Reading substitutions in a minibinder against a Sphingosinicella cupin

A valine at the very tip of the target chain marks one edge of this binding site, which continues along a short helix and onto neighboring strands and loops. The target is a ChrR-like cupin domain-containing protein from Sphingosinicella, possibly one domain of it, and the binder is a helical protein of 93 residues. All structures and effects on binding here are computed estimates, untested by experiment.

Target sequence: MIDEHLITPSEMKWAPMTEGIDVCLLYSSAETGRWTVLFRAQPGSFFGPHRHLGAGEYYVIKGRMCYRMGEAAAGTYGYEPLDVVHDYTNFPEYTELLFTNFGPIAFLDDKGDVASILDHKLLEDMTATAV

Starting binder: QSIRDLIADLARIFKRRNPRRMVSDFARVFRRYNLPKFSREFRKLVRALLKLLYRLLFAGGGPNSPRNRRLRRQYARIYRRVMRALWRLLRRQ

Co-folded model of the target and the binder:
Amino acid sequence: MIDEHLITPSEMKWAPMTEGIDVCLLYSSAETGRWTVLFRAQPGSFFGPHRHLGAGEYYVIKGRMCYRMGEAAAGTYGYEPLDVVHDYTNFPEYTELLFTNFGPIAFLDDKGDVASILDHKLLEDMTATAV
Amino acid sequence: QSIRDLIADLARIFKRRNPRRMVSDFARVFRRYNLPKFSREFRKLVRALLKLLYRLLFAGGGPNSPRNRRLRRQYARIYRRVMRALWRLLRRQ
């Protein structure tokens, strides 16, 4: 079952995620585990090490994102395959990006073990608490 | 949806040690109690709690890291302010 979905800027709910980074859930599916978000990242912010437990796609709307593959400036599309591991993803300037993942992302601790899971259900819960 | 029930539900969340389960419980509370009807100051305290929870959830490292210990102390301080605010509201009823 596929439902049409529209979300306008006035309907967007932003939740803090990690220091300097906010997330806005645009669409999620419990059936497939996919989710689509906007990230907005302040200069100097970063995501720590993580593994994709589903393939991801992104498009940089504004700013730039720096990681293992290099620099992704505004207008860049990137594909992140299942099971790829990134060390750090850095935002040297204010950045907005559209990101879709087809499954969870595992954030890793200093030993490389799973410390937390970002999935559709967590994003739904974070959105429900966005005030 | 009494203030007494809200106090009990929040106290249950505080007893958990798993940040992911705490976020799930907060989502349930937000759905049940329509928290936007509460005062602006109360909502600011709740937002501060959630921000610290999310930082714990995405911080990495174990519970013994200095950063995570600091975040848990900050969480406990703000939690106590939330509970005091709720107890004051209960007394006014």
């Amino acid at each position: 079952m596929i439902d049409e979905h529209l979300i306008t800027p006035s309907e967007m709910k932003w939740a803090p995620m990690t220091e300097g980074i906010d997330v806005c859930l645009l669409y999620s599916s419990a059936e497939t585990g996919r989710w689509t978000v906007l990230f907005r990242a302040q200069p100097g912010s970063f995501f720590g090490p993580h593994r994709h437990l589903g393939a991801g796609e992104y498009y940089v709307i504004k700013g730039r994102m720096c990681y293992r593959m290099g620099e992704a400036a505004a207008g860049t599309y990137g594909y992140e395959p299942l099971d790829v591991v990134h060390d750090y993803t850095n935002f040297p300037e204010y950045t907005e990006l559209l990101f879709t993942n087809f499954g969870p992302i595992a954030f890793l601790d200093d030993k490389g073990d799973v410390a937390s899971i970002l999935d559709h259900k967590l994003l739904e819960d974070m959105t429900a608490t966005a005030v | 949806q009494s203030i007494r029930d809200l106090i009990a539900d929040l106290a249950r969340i505080f007893k958990r040690r798993n940040p992911r389960r705490m976020v799930s419980d907060f989502a349930r509370v937000f759905r049940r109690y329509n928290l936007p009807k509460f005062s602006r100051e109360f909502r600011k305290l709740v937002r501060a709690l959630l921000k610290l929870l999310y930082r714990l959830l995405f911080a990495g490292g174990g519970p013994n890291s200095p950063r995570n210990r600091r975040l848990r102390r900050q969480y406990a301080r703000i939690y106590r302010r939330v509970m005091r605010a709720l107890w004051r509201l209960l007394r006014r009823q």

Each mutant is made from the parent, the best design so far, and compared with it. Substitutions are always in the binder.

1. Q: Ser24, on the binder's second helix, only grazes the target's Asp125. If we can afford only mutants with better predicted binding, does Ser24Tyr qualify? A: It doesn't; predicted binding goes down, and the parent stays. The mutant cannot be placed reliably on the target, so its contacts are unknown. A long, rigid aromatic side chain may fit poorly here, but that is a guess.

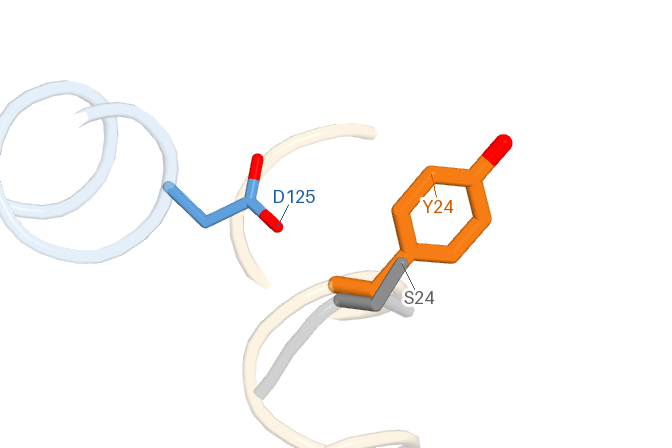
Ser24Tyr near the target's Asp125, with the old side chain in gray, the new one in orange and target residues in blue. In every panel, a dashed line is a polar contact in that particular model; a bond that most other predictions lack is treated as absent in the text.

2. Q: Phe30, also on the second helix, rests against the target's Thr129 and Val131. Could Phe30Val boost affinity? A: Yes, a large boost is predicted, and this mutant becomes the parent. Valine keeps both contacts. The binder's Ser24 now hydrogen-bonds to Asp125, Val23 meets that same aspartate, and Pro36 reaches Val131, although binder Arg31 loses its salt bridge to Asp125. The smaller side chain probably lets the helix settle more comfortably against the target.

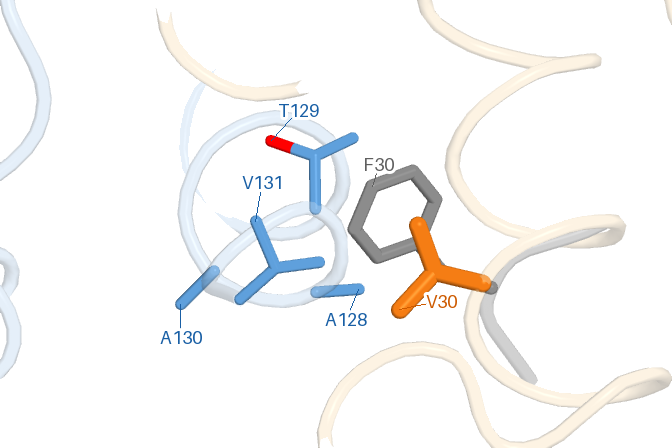
Phe30Val with the target's Ala128, Thr129, Ala130 and Val131.

3. Q: Tyr54, on the third helix, touches the target's Pro16 and Met126 and hydrogen-bonds to Thr129. Is Tyr54Met likely to make the binder stickier? A: Yes, it is predicted to be stickier, and it becomes the parent. Methionine gives up the hydrogen bond, keeps the other contacts and adds the target's Met17. Binder Val23 and Ala27 also reach target Met126 and Ala128, respectively. A flexible, nonpolar chain seems to suit this greasy patch better than a stiff ring.

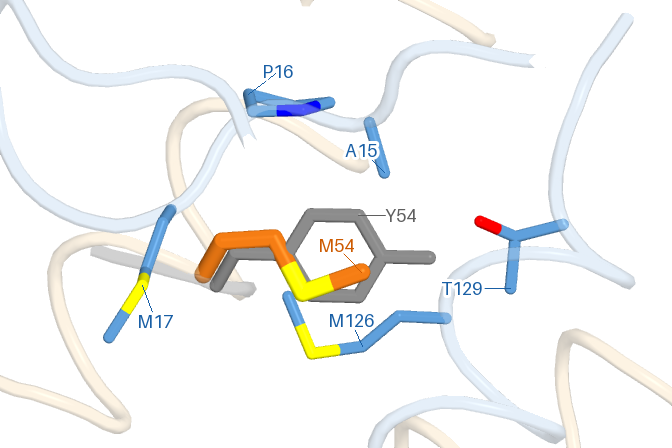
Tyr54Met with the target's Pro16, Met17, Met126 and Thr129.

4. Q: Leu50, a turn earlier on that helix, leans on the target's Thr129. Does Leu50Val earn a place by improving predicted binding? A: It doesn't; predicted binding falls, so leucine stays. Valine still touches Thr129, and binder Arg43 gains a hydrogen bond to the Val131 backbone, but binder Ala27, Val46 and Met54 lose their contacts with Ala128, Val131 and Pro16, respectively. In this parent, shortening the side chain may unsettle the surrounding packing.

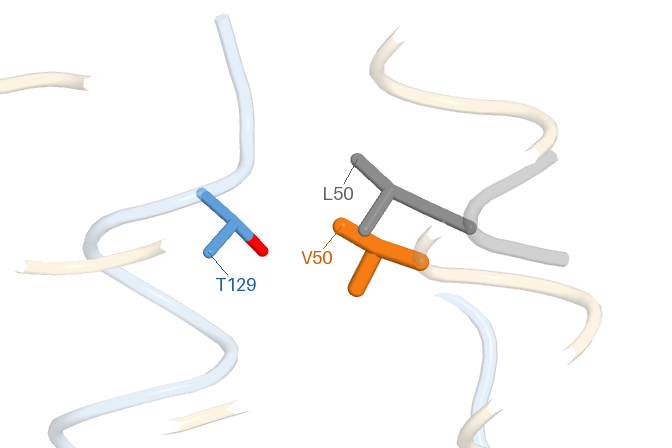
Leu50Val beside the target's Thr129.

5. Q: The binder's Met54 lies against the target's Pro16, Met17 and Met126. Could Met54Ser raise affinity? A: No, the model predicts lower affinity, and methionine stays. Serine hydrogen-bonds to the Pro16 backbone and still touches Met17, but no longer reaches Met126. As with the earlier tyrosine, a hydrogen bond here seems to be worth less than well-fitted nonpolar contact.

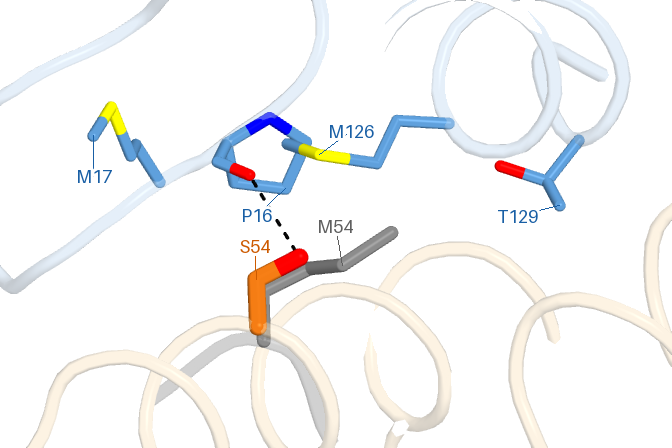
Met54Ser with the target's Pro16, Met17, Met126 and Thr129.

6. Q: The binder's Leu50 still rests on the target's Thr129. Would Leu50Tyr make the binder stickier? A: No, it is predicted to be far less sticky, and the parent stands. Tyrosine adds contacts with target Pro16 and Met126, yet binder Val23 loses Asp125 and Met126, and Ala27 loses Ala128. The ring may wedge the second helix away from the target, so that one residue gains at its neighbors' expense.

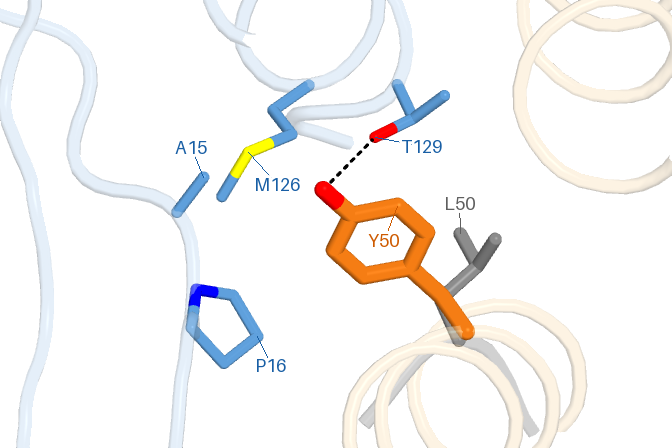
Leu50Tyr with the target's Pro16, Met126 and Thr129.

7. Q: Arg20, on the second helix, touches the target's Leu122 and forms a salt bridge with Asp125. Leu35, in a loop, brushes Val131, while Leu57, on the third helix, touches Leu122 and makes a backbone hydrogen bond to Ser116. Do Arg20Lys, Leu35Tyr and Leu57Met together qualify as an improvement? A: They don't; predicted binding drops sharply, and none is kept. Lysine pairs with target Asp119 instead, tyrosine settles against Val131, and methionine adds packing with Ser116. Meanwhile binder Val30 and Arg43 both lose Val131. Tyrosine may displace them, but this mutant cannot pin the loss on any one substitution.

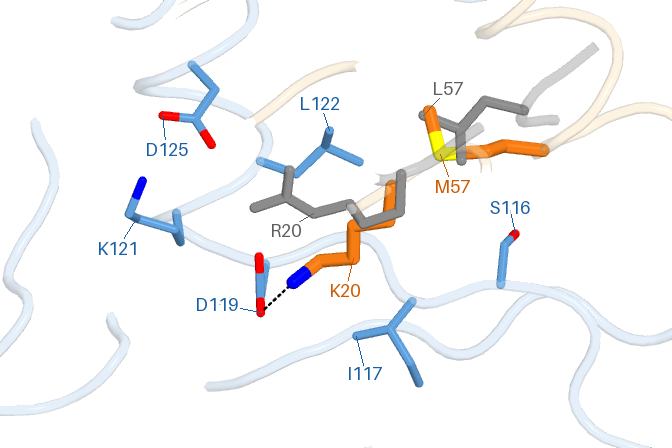
Arg20Lys and Leu57Met with the target's Ser116, Asp119, Leu122 and Asp125.

8. Q: In the current parent, Ser24 hydrogen-bonds to the target's Asp125. Could Ser24Asn strengthen binding? A: No, binding is predicted to be much weaker, and serine stays. Asparagine only skims target Lys121 and Asp125, and binder Val23 and Phe58 both lose Met126. A new salt bridge from binder Arg55 to Glu19 does not compensate. Asparagine can donate hydrogen bonds, but its geometry apparently doesn't suit this one.

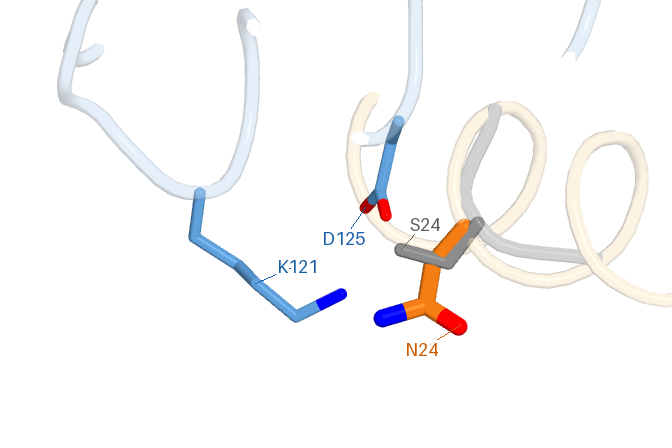
Ser24Asn near the target's Lys121 and Asp125.

9. Q: The binder's Arg20 touches the target's Leu122 and pairs with Asp125. Is Arg20Lys alone likely to make the binder stickier? A: No, it is modeled as less sticky, so arginine stays. Lysine keeps Leu122 and moves the salt bridge to Asp119, while binder Ser24 loses its hydrogen bond to Asp125. The charge is the same, so arginine's broader head, with more hydrogen-bond donors, may be what matters.

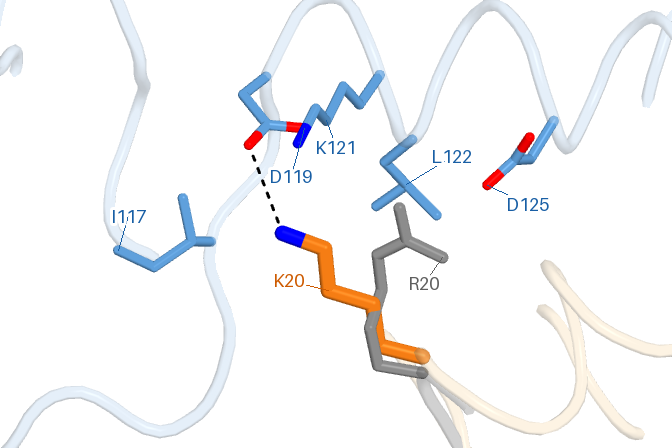
Arg20Lys with the target's Asp119, Leu122 and Asp125.

10. Q: Gly60, in the loop after the third helix, lies just within reach of the target's Leu108, Asp109 and Asp110. Is Gly60Lys worth paying for as a way to improve binding? A: It isn't; predicted binding falls steeply, and glycine stays. Lysine hydrogen-bonds to target Tyr88 without pairing with either aspartate, and binder Val23 and Phe58 lose Met126. Glycine allows backbone shapes that other residues resist, and this loop may need one.

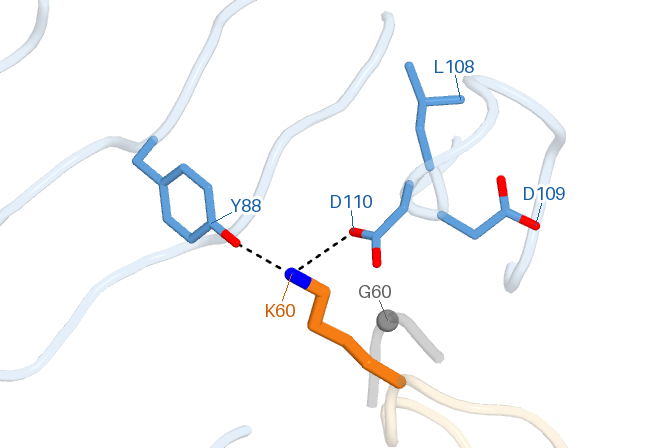
Gly60Lys with the target's Tyr88, Leu108, Asp109 and Asp110.

11. Q: Ser24 hydrogen-bonds to the target's Asp125, while on the third helix Val46 touches Val131 and Leu50 touches Thr129. Could Ser24His, Val46Trp and Leu50Val together boost affinity? A: Yes, predicted affinity rises, and all three enter the new parent. Histidine both hydrogen-bonds to Asp125 and lies against it. Tryptophan keeps Val131 and bonds to the Thr129 backbone, and valine touches target Pro16 as well as Thr129. Binder Arg20 trades Asp125 for Asp119 and a hydrogen bond to the Ile117 backbone. Leu50Val is unfavorable alone, so perhaps the smaller residue complements the large tryptophan a turn away, though the credit belongs to the set.

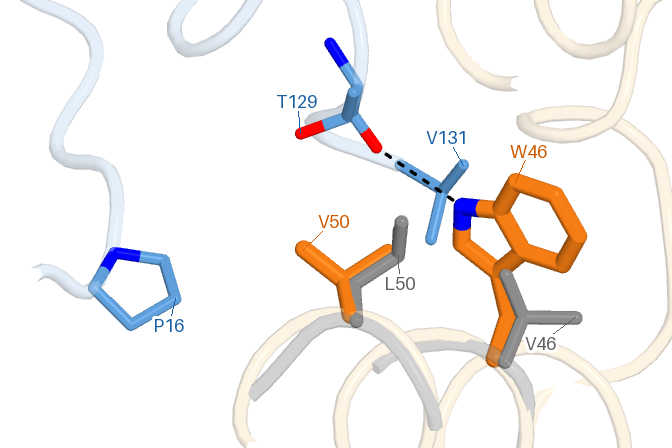
Val46Trp and Leu50Val with the target's Pro16, Thr129 and Val131.

12. Q: Arg43, on the third helix, lies against the target's Val131. Might Arg43Lys make the binder stickier? A: No, predicted binding is essentially unchanged, and the parent stays. Lysine keeps the contact, and binder Arg47 also comes to rest on Val131. Both arginine and lysine have a nonpolar stem, which may be all this contact needs.

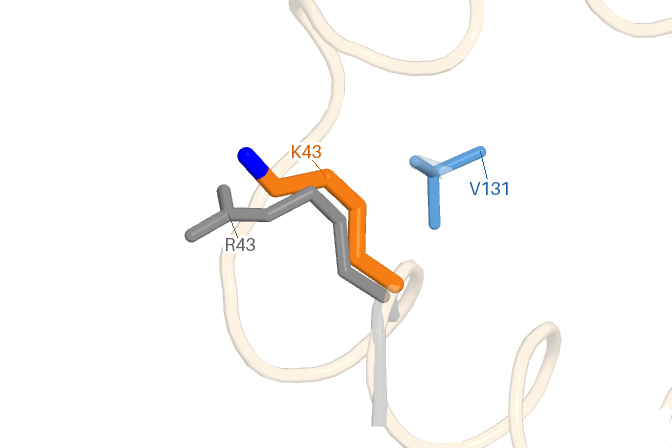
Arg43Lys beside the target's Val131.

13. Q: Phe26, on the second helix, makes only glancing contact with the target's Thr129. Does Phe26Tyr make the cut for better binding? A: It doesn't; predicted binding is about flat, so phenylalanine stays. Tyrosine is just as marginal to the interface, and its added hydroxyl appears to find no partner on the target.

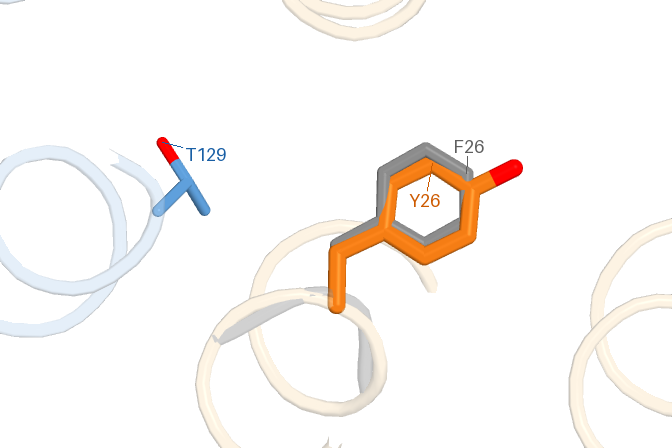
Phe26Tyr near the target's Thr129.

14. Q: Phe58, on the third helix, nestles among the target's Met17, Phe107, Leu118, Leu122 and Met126. Could Phe58Tyr increase affinity? A: No, a large loss is predicted, and phenylalanine stays. Modeling gives no trustworthy complex, so the explanation is tentative. The hydroxyl would probably crowd this nonpolar pocket and be stripped of water with little in return.

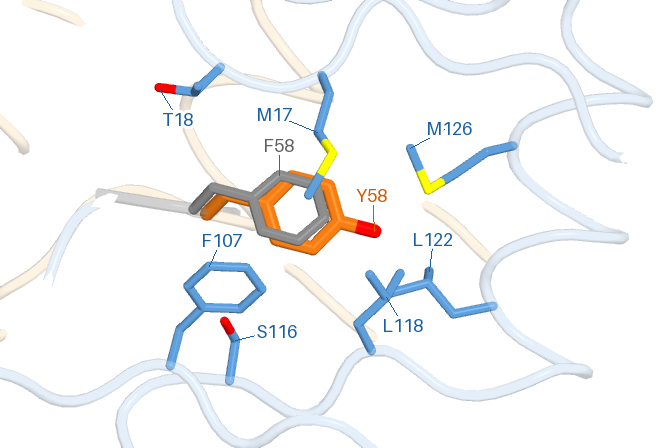
Phe58Tyr, laid onto the parent's pose, with the target's Met17, Phe107, Leu118, Leu122 and Met126.

15. Q: Arg55, also on the third helix, rests against the target's Glu19 without forming a salt bridge. Is Arg55Leu likely to be stickier? A: No, it is predicted to bind about as well, and arginine stays. Leucine keeps Glu19 and adds target Thr18. The positive charge seems to contribute little here, or the added contact offsets its loss.

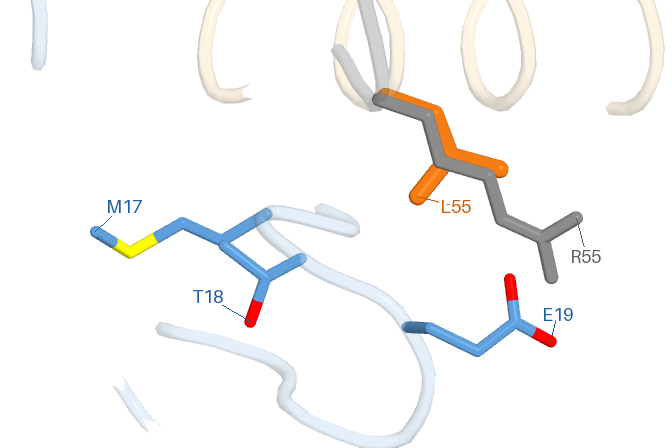
Arg55Leu with the target's Met17, Thr18 and Glu19.

16. Q: The binder's Phe26 still only brushes the target's Thr129. On a budget reserved for better binding, does Phe26Trp qualify? A: It doesn't; predicted binding declines, and the parent stays. Tryptophan engages Thr129 no more closely, and binder Arg67 gains a salt bridge to Glu19. These contacts don't explain the decline, though the larger ring may disturb the binder's own packing.

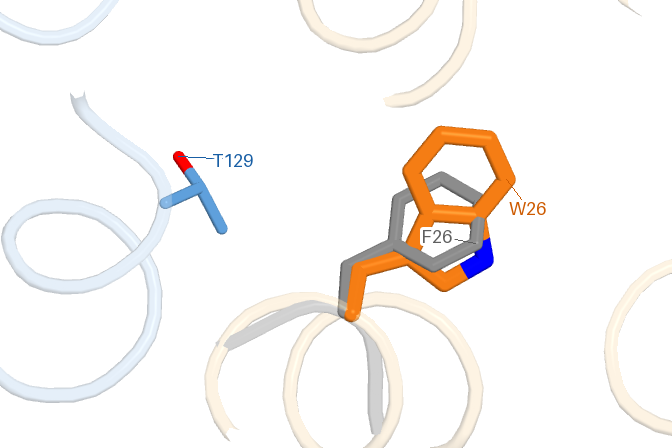
Phe26Trp near the target's Thr129.

The best design is mutant 11, which carries Ser24His, Phe30Val, Val46Trp, Leu50Val and Tyr54Met. Its interface is modeled with confidence, and it is predicted to bind far better than the starting design.

Final binder: QSIRDLIADLARIFKRRNPRRMVHDFARVVRRYNLPKFSREFRKLWRALVKLLMRLLFAGGGPNSPRNRRLRRQYARIYRRVMRALWRLLRRQ

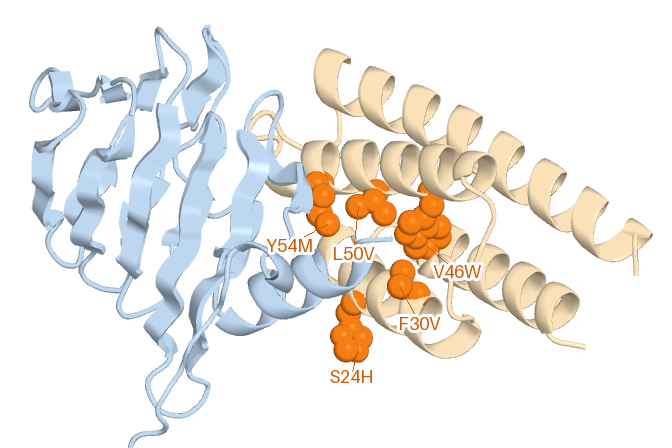
The whole final complex, with the target in pale blue, the binder in pale orange and side chains that differ from the start as orange spheres.

For this target, the predictions favor a nonpolar center, with binder Phe58 in the pocket lined by Met17, Phe107, Leu118, Leu122 and Met126, and flexible Met54 across Pro16, Met17 and Met126. Along the target's helix they favor compact valine at binder position 30, arginine at 20, and a side chain at 24 that can hydrogen-bond to Asp125. Histidine fills that role in combination with Trp46 and Val50, which cover the target's Thr129 and Val131. The binder's Gly60 is best left alone, and in the final model its backbone hydrogen-bonds to that of target Asp110.

Binder positions 43 and 55 tolerate the substitutions tried, and 26 tolerates tyrosine but not tryptophan. The predictions disfavor tyrosine at 24, 50 or 58, asparagine at 24, serine at 54, and lysine at 20 or 60. They also advise against gaining an outlying hydrogen bond or salt bridge at the cost of packing around the target's Met126.